A tryptophan sits on a helix at this binding site, among alanines, a valine and several charged residues, with an edge strand nearby. The target is a DUF3828 domain-containing protein from Massilia, and the binder is an 83-residue minibinder. Every structure and binding outcome here comes from a model's prediction, with nothing measured experimentally.

Target sequence: MSSIAAKRLTLIASIALSIAWSGTALAAKADNEAAVVAKLYKDFAWQAVASQADLFGDDLAHQGKAALEKYFAPALADLLVKDAVCQTRYQGICNLDFDLLFDSQDPRVTDLDVTTTSPGRVAVVYKDPIDEKKTQIDFVVARVSGSWKITDVVYRRPDKVSLRQVLSRKIP

Starting binder: MTTIRIKLTFEYDDDGNGLYASFEFDNYELDDDEAEALAELNAAAARLAAVDDDDDEARERAKQDMLEAARRFRDSGDSLYSR

A model of the two together, with the target as the first chain:
Amino acid sequence: MSSIAAKRLTLIASIALSIAWSGTALAAKADNEAAVVAKLYKDFAWQAVASQADLFGDDLAHQGKAALEKYFAPALADLLVKDAVCQTRYQGICNLDFDLLFDSQDPRVTDLDVTTTSPGRVAVVYKDPIDEKKTQIDFVVARVSGSWKITDVVYRRPDKVSLRQVLSRKIP
Amino acid sequence: MTTIRIKLTFEYDDDGNGLYASFEFDNYELDDDEAEALAELNAAAARLAAVDDDDDEARERAKQDMLEAARRFRDSGDSLYSR
């Protein structure tokens, strides 16, 4: 029964240490590779419900640079803004002709998982509820200015195209 | 290796238009604001599912309430999407 006395001493020291550590942790949510990708989907998964756009405002691809930089590294955010400006100028599609979160023009989504598969790589897998087909999207992440940011998105199409490659094509 | 599961449930009509959304998070911590907004969203989705099939006005109202709760969940916490 010696653990009771140790618990009392540990409790006092743990409270002091927990306050300092908890305060730091509570000031910012857990900041890991998967968390930035999960937050992106929490904030923008609604865009799979296309008929509701006037309630939700702009989708992810049409966000301003400051909003995009909360998820994406500056170079990728710049490419997204460039494509959005192109779409406005020509009142139509430029390089991005699919939903970047779902690799689909008409996404149907269930059972979405976000998993760190290796250092700097996060996989998103979801299922179409109609035909049960699974889609995998691989996010490339890196620390930029102290936080994890998405630097590229890799789609599992036969040609293995990346979002940076799509957005860097010359405008036709 | 960290796994975060976000179980998204969308219901679609025969034309492929989304009807409602609900969310479940596993291994992803929501702050109190996010958790409250998520509970409200899931409650609104449950009310929509309980509306009588022959009451179109009640169903449309419940659908709009659920979609507004989904917008509030998106905007909850330290969300950078603030429109």
């Amino acid at each position: 029964m010696s653990s009771i006395a140790a618990k009392r001493l540990t409790l006092i020291a743990s409270i002091a240490l927990s306050i300092a550590w908890s305060g730091t942790a509570l000031a910012a949510k857990a900041d890991n590779e998967a968390a930035v990708v999960a937050k992106l989907y929490k904030d923008f998964a609604w865009q799979a419900v296309a008929s509701q756009a006037d309630l939700f405002g702009d989708d992810l691809a049409h966000q301003g640079k400051a909003a995009l930089e909360k998820y994406f590294a500056p170079a990728l955010a710049d490419l997204l803004v460039k494509d959005a400006v192109c779409q406005t100028r020509y009142q139509g599609i430029c390089n991005l002709d699919f939903d970047l979160l779902f690799d689909s023009q008409d996404p149907r989504v269930t059972d979405l998982d976000v998993t760190t598969t290796s250092p700097g790589r996060v996989a998103v897998v979801y299922k179409d509820p109609i035909d049960e087909k699974k889609t995998q999207i691989d996010f490339v992440v890196a620390r930029v200015s102290g936080s994890w940011k998405i630097t590229d998105v890799v789609y599992r199409r036969p040609d293995k195209v990346s979002l940076r490659q799509v957005l860097s094509r010359k405008i036709p | 290796m960290t796994t975060i599961r976000i179980k998204l449930t969308f219901e679609y009509d025969d034309d492929g238009n989304g009807l409602y959304a609900s969310f479940e998070f596993d291994n992803y911590e929501l702050d109190d604001d996010e958790a409250e907004a998520l509970a409200e969203l899931n409650a609104a989705a449950a009310r929509l599912a309980a509306v009588d099939d022959d009451d179109d006005e009640a169903r449309e109202r419940a659908k709009q309430d659920m979609l507004e709760a989904a917008r509030r969940f998106r905007d909850s916490g330290d969300s950078l999407y603030s429109r």

At the start, the binder's first strand pairs with the target's strand around L112 and V114, while its second helix lies against target K42, F56 and the tryptophan, W46. Each round makes substitutions in the best design so far and is compared with it.

## Round 1

Q: What do D78E, Y81V and R83H do to the starting binder?

A: They are predicted to be neutral and are not kept. Binder V81 still touches target F44 but loses the tyrosine's contact with Q63 and hydrogen bond to the D58 backbone. Binder E78 gains a backbone hydrogen bond to target K39, and position 83 stays unengaged.

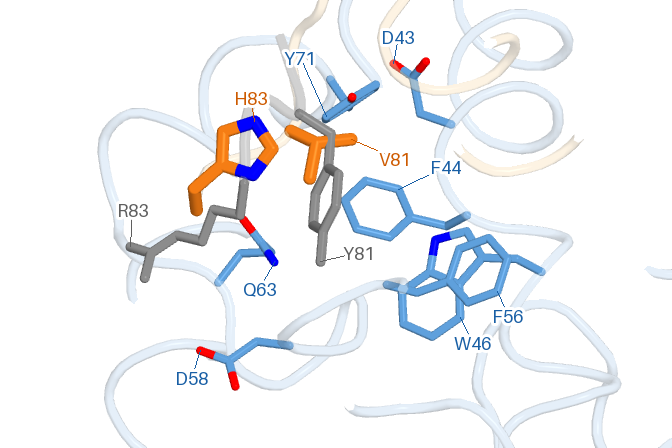
Y81V and R83H near target F44, D58 and Q63, with old side chains gray, new ones orange and target residues blue. The close-ups each come from a single predicted structure, whose polar contacts are dashed; the text goes by what most predictions agree on, which may be fewer bonds.

## Round 2

Q: How do F10Y, E29P and Y81F fare?

A: The set is predicted to be tolerated, without gain, so the starting binder stays. Binder Y10 trades contact with target A48 for a hydrogen bond to the A45 backbone, and P29 settles against target A28 and K29. Binder F81 retains only target F44, while Y12 loses its bond to target V109.

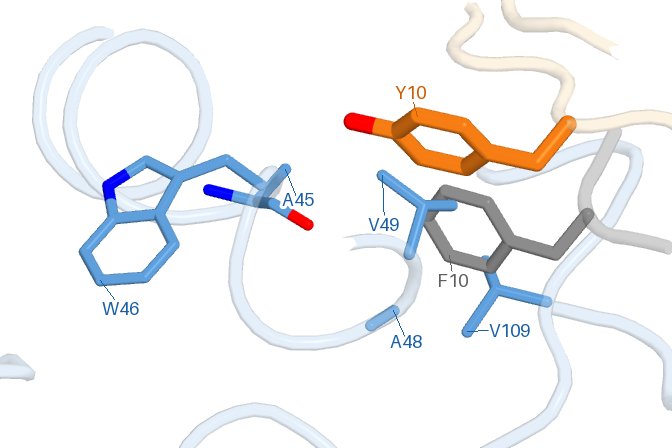
F10Y beside target A45, A48, V49 and V109.

## Round 3

Q: What follows from G18L, D26E and F73L?

A: This design is expected to be a stronger binder, and all three are carried forward. Binder L18 rests on target V49, which the glycine only grazed. L73 holds target K42 as the phenylalanine did, and E26 stays off the target. The added nonpolar contact may help, but no substitution is tested alone.

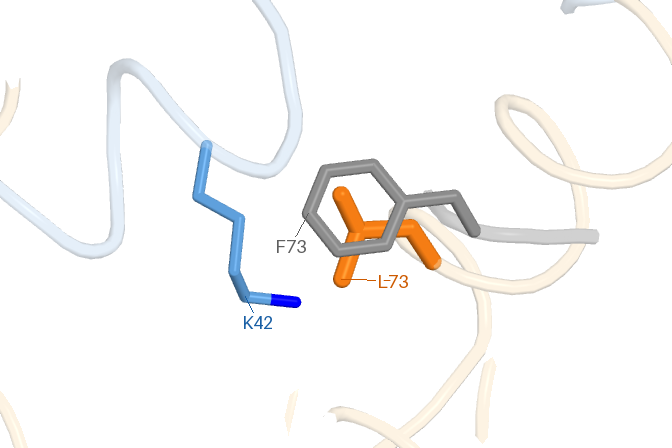
F73L next to target K42.

## Round 4

Q: Do M1A, T9Y and D31K change the prediction?

A: Hardly: they are predicted to be neutral and are left behind. Binder T9 touched target T110 and hydrogen-bonded to the D111 backbone, whereas Y9 only brushes T110. Positions 1 and 31 lose marginal contacts. New contacts from binder Y12 and G16 to target V49 and S51 may compensate.

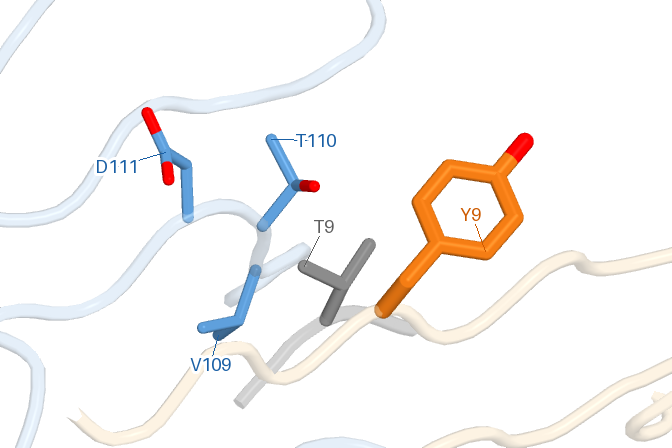
T9Y alongside target V109, T110 and D111.

## Round 5

Q: What happens with R74H and L80E?

A: The pair is predicted to be damaging and is dropped. Binder R74 lay against target D43 and F56 and bonded to the F56 backbone; the shorter histidine touches D43 and F44 without that bond. Binder E80 gives up the leucine's contacts with target F44, Q63, A67 and K70, and the binder repositions. Either loss could matter.

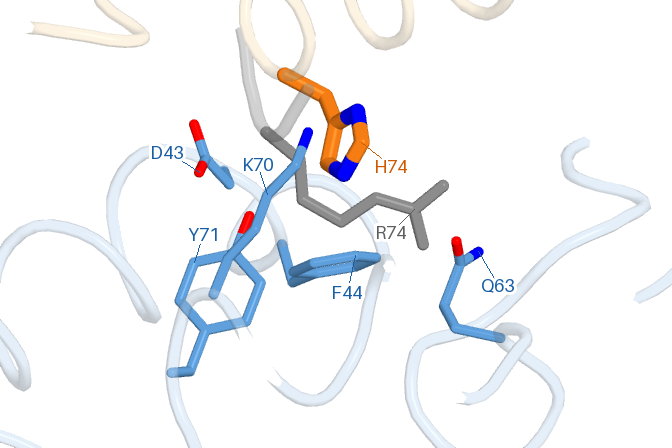
R74H near target D43 and F44, with the old binder laid onto the new pose.

## Round 6

Q: Where do I4V, L8Q and Y12F leave the design?

A: It scores below the best design so far. Binder L8 nestled among target A45, V109 and L112, a nonpolar setting that probably suits glutamine poorly; Q8 makes only a backbone hydrogen bond to T110. Without its hydroxyl, binder F12 loses the bonds to target A48 and V109. V4 moves to target A38 and V114 as the binder resettles.

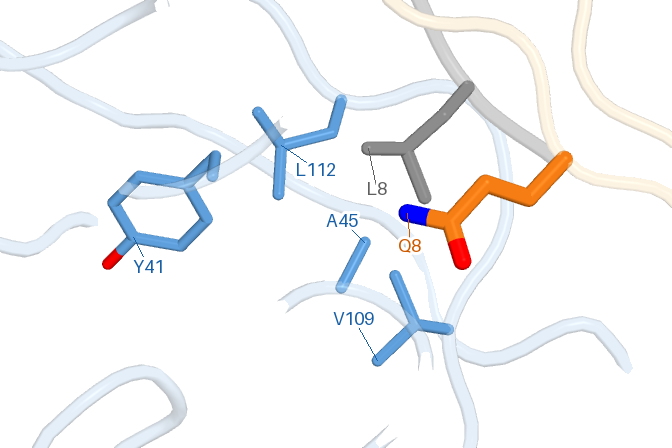
L8Q among target Y41, A45, V109 and L112.

## Round 7

Q: And I4V paired with K7L?

A: A weaker binder is expected, so neither is kept. The smaller V4 still meets target N32 and A34 but no longer reaches A35. Binder L7 puts a nonpolar side chain against target D111 and D113, an acidic surface that plausibly prefers the lysine.

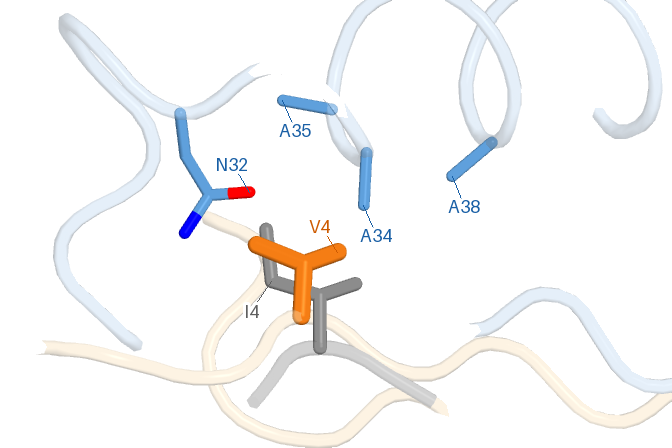
I4V facing target N32, A34, A35 and A38.

## Round 8

Q: What do F10Y and E29P do at this stage?

A: They are predicted to be advantageous, and both are adopted. Binder Y10 keeps the phenylalanine's contacts with target A48 and V49, gives up A45 and W46, and hydrogen-bonds to the P107 and V109 backbones. P29 adds contact with target A27, A28 and K29, and the binder shifts. Round 2 had a different background and included Y81F, either of which could explain its neutral result.

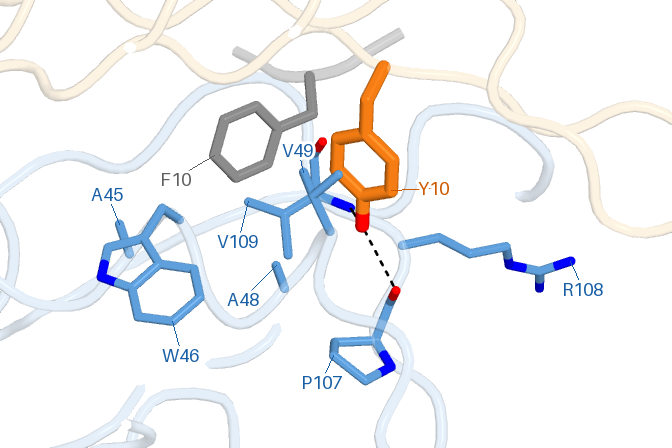
F10Y between target A48, V49, P107 and V109.

## Round 9

Q: How does the design respond to R5L, R71L and L80I?

A: It is expected to be a far weaker binder, and the set is discarded. Binder R5 formed salt bridges with target D111 and D113, as R71 did with D58. In a rearranged complex, L5 meets target A34 and A38, L71 meets F56, and I80 moves from K29 to the area around F44. These contacts apparently cannot replace the charge pairing.

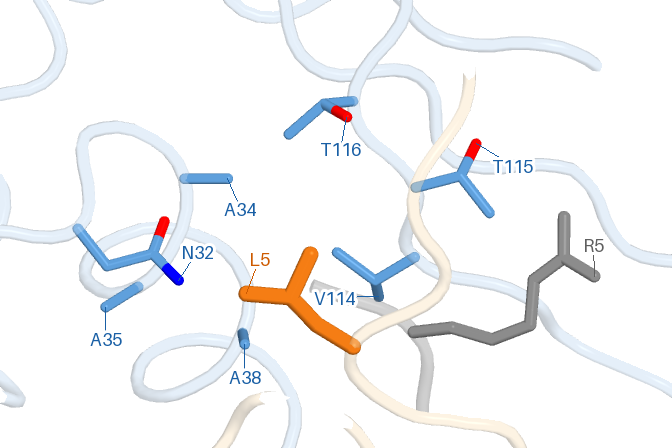
R5L near target A34, A38 and V114, with the old binder laid onto the new pose.

## Round 10

Q: What comes of Y10R, F25Y and M66F?

A: Together they are predicted to be deleterious and are not retained. Binder R10 bonds to the target A48 and P107 backbones, loses the V109 bond, and lies against R108, possibly an uncomfortable meeting of like charges. Y25 adds a bond to the target K42 backbone, and F66 exchanges target F56 for W46, V49 and L55, without rescuing the design.

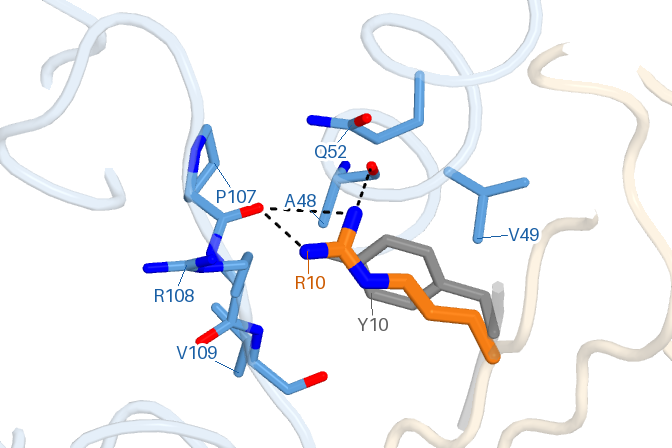
Y10R near target A48, V49, P107 and R108.

## Round 11

Q: What is the effect of L19V and Y20A on the second strand?

A: The variant scores below the best design so far. Neither position engages the target before or after, and binder L41 even gains contact with target W46, so the contacts do not explain the decline. The smaller side chains might support the binder's own fold less well.

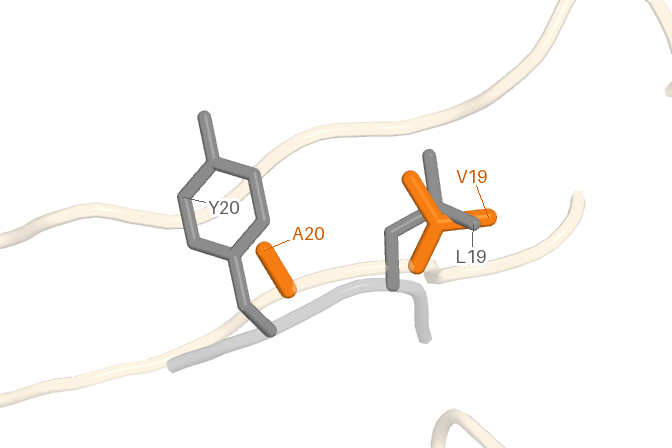
L19V and Y20A, with no target residue close enough to draw.

## Round 12

Q: How do Y10F, R74S and S82N turn out?

A: They are predicted to be severely damaging and are set aside. Binder R74 lay along target D43 and F44 and formed a salt bridge with D58; serine reaches only D43. F10 keeps nonpolar contacts and pairs backbones with target V109, but loses the P107 bond. N82 drops faint contacts, and the binding position changes. The missing arginine is a likely contributor.

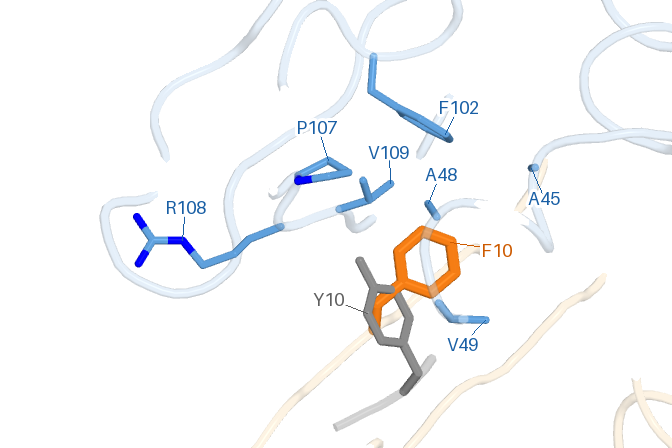
Y10F among target A48, V49, P107 and V109.

## Round 13

Q: What about Y10V, Y12V and L73D?

A: The resulting binder is expected to be weaker, so the best design so far stands. V10 touches only target V49 and V12 disengages, removing both tyrosines' hydrogen bonds to the target backbone. Binder D73 forms a salt bridge with target K42 but sits near the like-charged D43. In the altered pose, binder E34 loses its own bridge to K42.

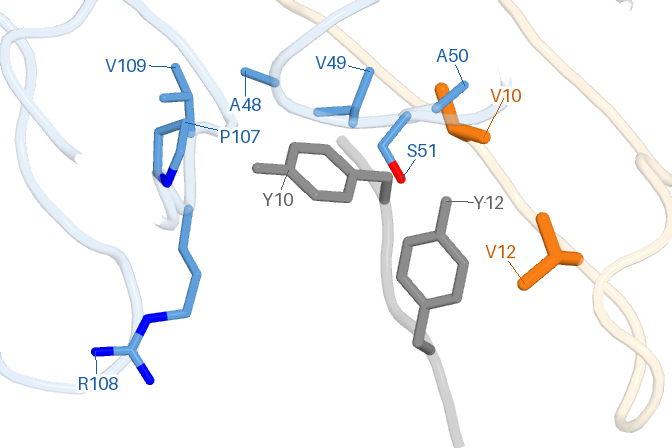
Y10V and Y12V near target A48, V49, P107 and V109.

## Round 14

Q: What results from Y10F, F23E and R74F?

A: The combination scores far below the best design so far. Binder F74 finds target W46 and F56 as the complex rearranges, but cannot pair with the charge of D58. F10 loses its hydrogen bonds to the target. E23 abandons target W46 and V49, a nonpolar patch likely to disfavor a carboxylate.

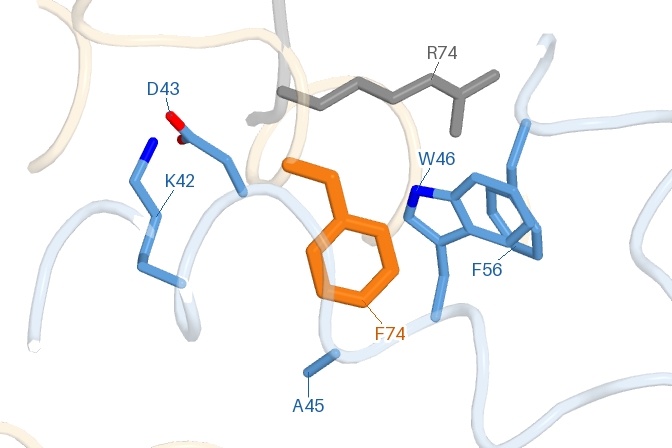
R74F near target D43, W46 and F56, with the old binder laid onto the new pose.

## Round 15

Q: How do F23M, M66L and L80E compare?

A: They are predicted to be beneficial and are carried forward. Binder M23 leaves target W46 and V49, only skimming K42 and A45. L66 moves from target F56 to W46, and binder A21, L41 and A45 also close around that tryptophan, a plausible source of the gain. E80 loses contact with target K29. Since L80E also appeared in round 5, its effect may depend on context, or R74H may explain that decline.

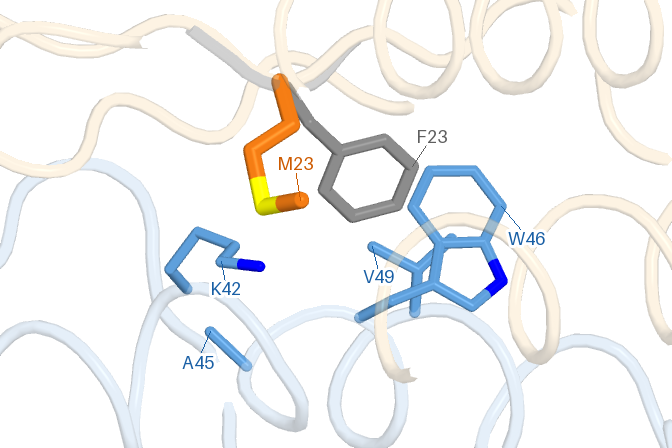
F23M near target K42, A45, W46 and V49.

## Round 16

Q: What do L18P, L19V and Y81F bring?

A: They are predicted to be deleterious and are not adopted. These positions go from no lasting contact to glancing ones, P18 and V19 with target V49 and F81 with K39. The harm looks indirect: the binder moves, its A21 and A45 leave target W46, and its Y12 loses the bond to target V49.

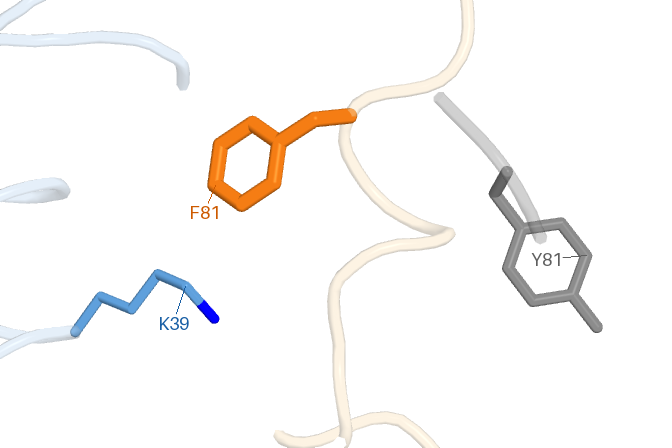
Y81F near target K39, with the old binder laid onto the new pose.

## Round 17

Q: What happens with Y20A, A21L and L48Y?

A: Binding is expected to weaken, and the set is dropped. Binder A21 sat against target W46; the larger leucine meets V49 and F56 instead, and binder A45 also loses W46. Y48 newly reaches target L55, while position 20 stays out of contact. Leucine may be too bulky beside the tryptophan, though Y20A also accompanied the decline in round 11.

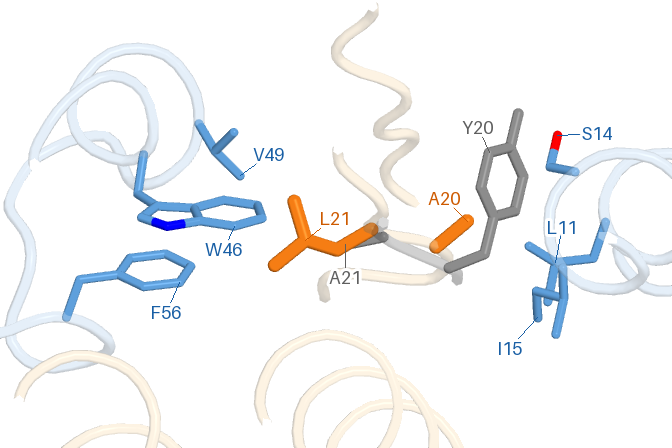
A21L and Y20A with target W46, V49 and F56, the old binder laid onto the new pose.

## Round 18

Q: How do T3N and L8E fare?

A: They are predicted to be strongly deleterious and are not kept. Binder N3 preserves the hydrogen bond to target T115 but loses contact with D113. E8 still pairs backbones with target T110 but gives up the leucine's packing against V109 and T110. The binder shifts, and its Y10 and Y12 lose bonds to the target. As in round 6, a polar residue seems ill-suited to position 8.

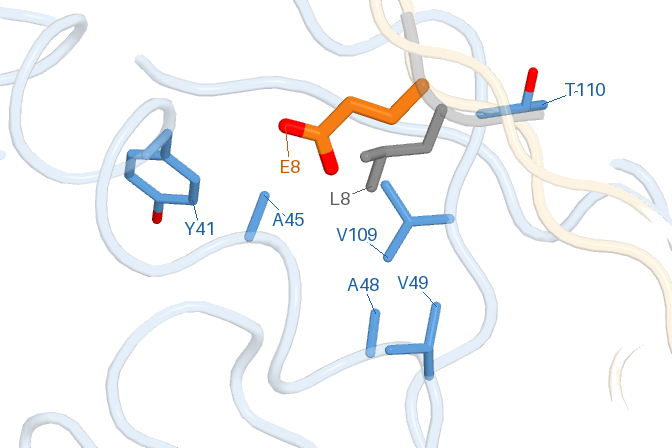
L8E among target Y41, A45, V109 and T110.

## What the target wants

The best design overall comes from round 15 and carries F10Y, G18L, F23M, D26E, E29P, M66L, F73L and L80E. It is expected to be a far stronger binder than the start, and its interface is modelled with confidence.

Final binder: MTTIRIKLTYEYDDDGNLLYASMEFENYPLDDDEAEALAELNAAAARLAAVDDDDDEARERAKQDLLEAARRLRDSGDSEYSR

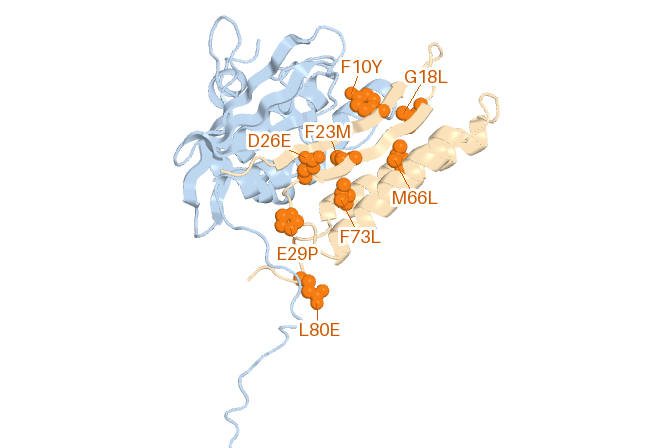
The final complex, with the target pale blue, the binder pale orange and side chains that differ from the start as orange spheres.

Substitutions came in groups, so individual preferences are inferences. The predictions favor a first strand that pairs with target T110, L112 and V114, with nonpolar I4, I6 and L8 against target A38, Y41, L112 and V109. Beyond it, they favor tyrosines at binder positions 10 and 12, which combine packing near target V49 with hydrogen bonds to the target backbone.

Around target W46, they favor small and aliphatic side chains: binder A21, L41, A45, L66 and A70. They also favor complementary charges, with binder R5 facing target D113, R71 and R74 facing D58, and E34 facing K29 and K42.

The changes to avoid, on these predictions, are polar residues at position 8, replacing the interface arginines or tyrosines, shortening I4 and enlarging A21. Trimming L19 and Y20 is also disfavored, even though neither touches the target.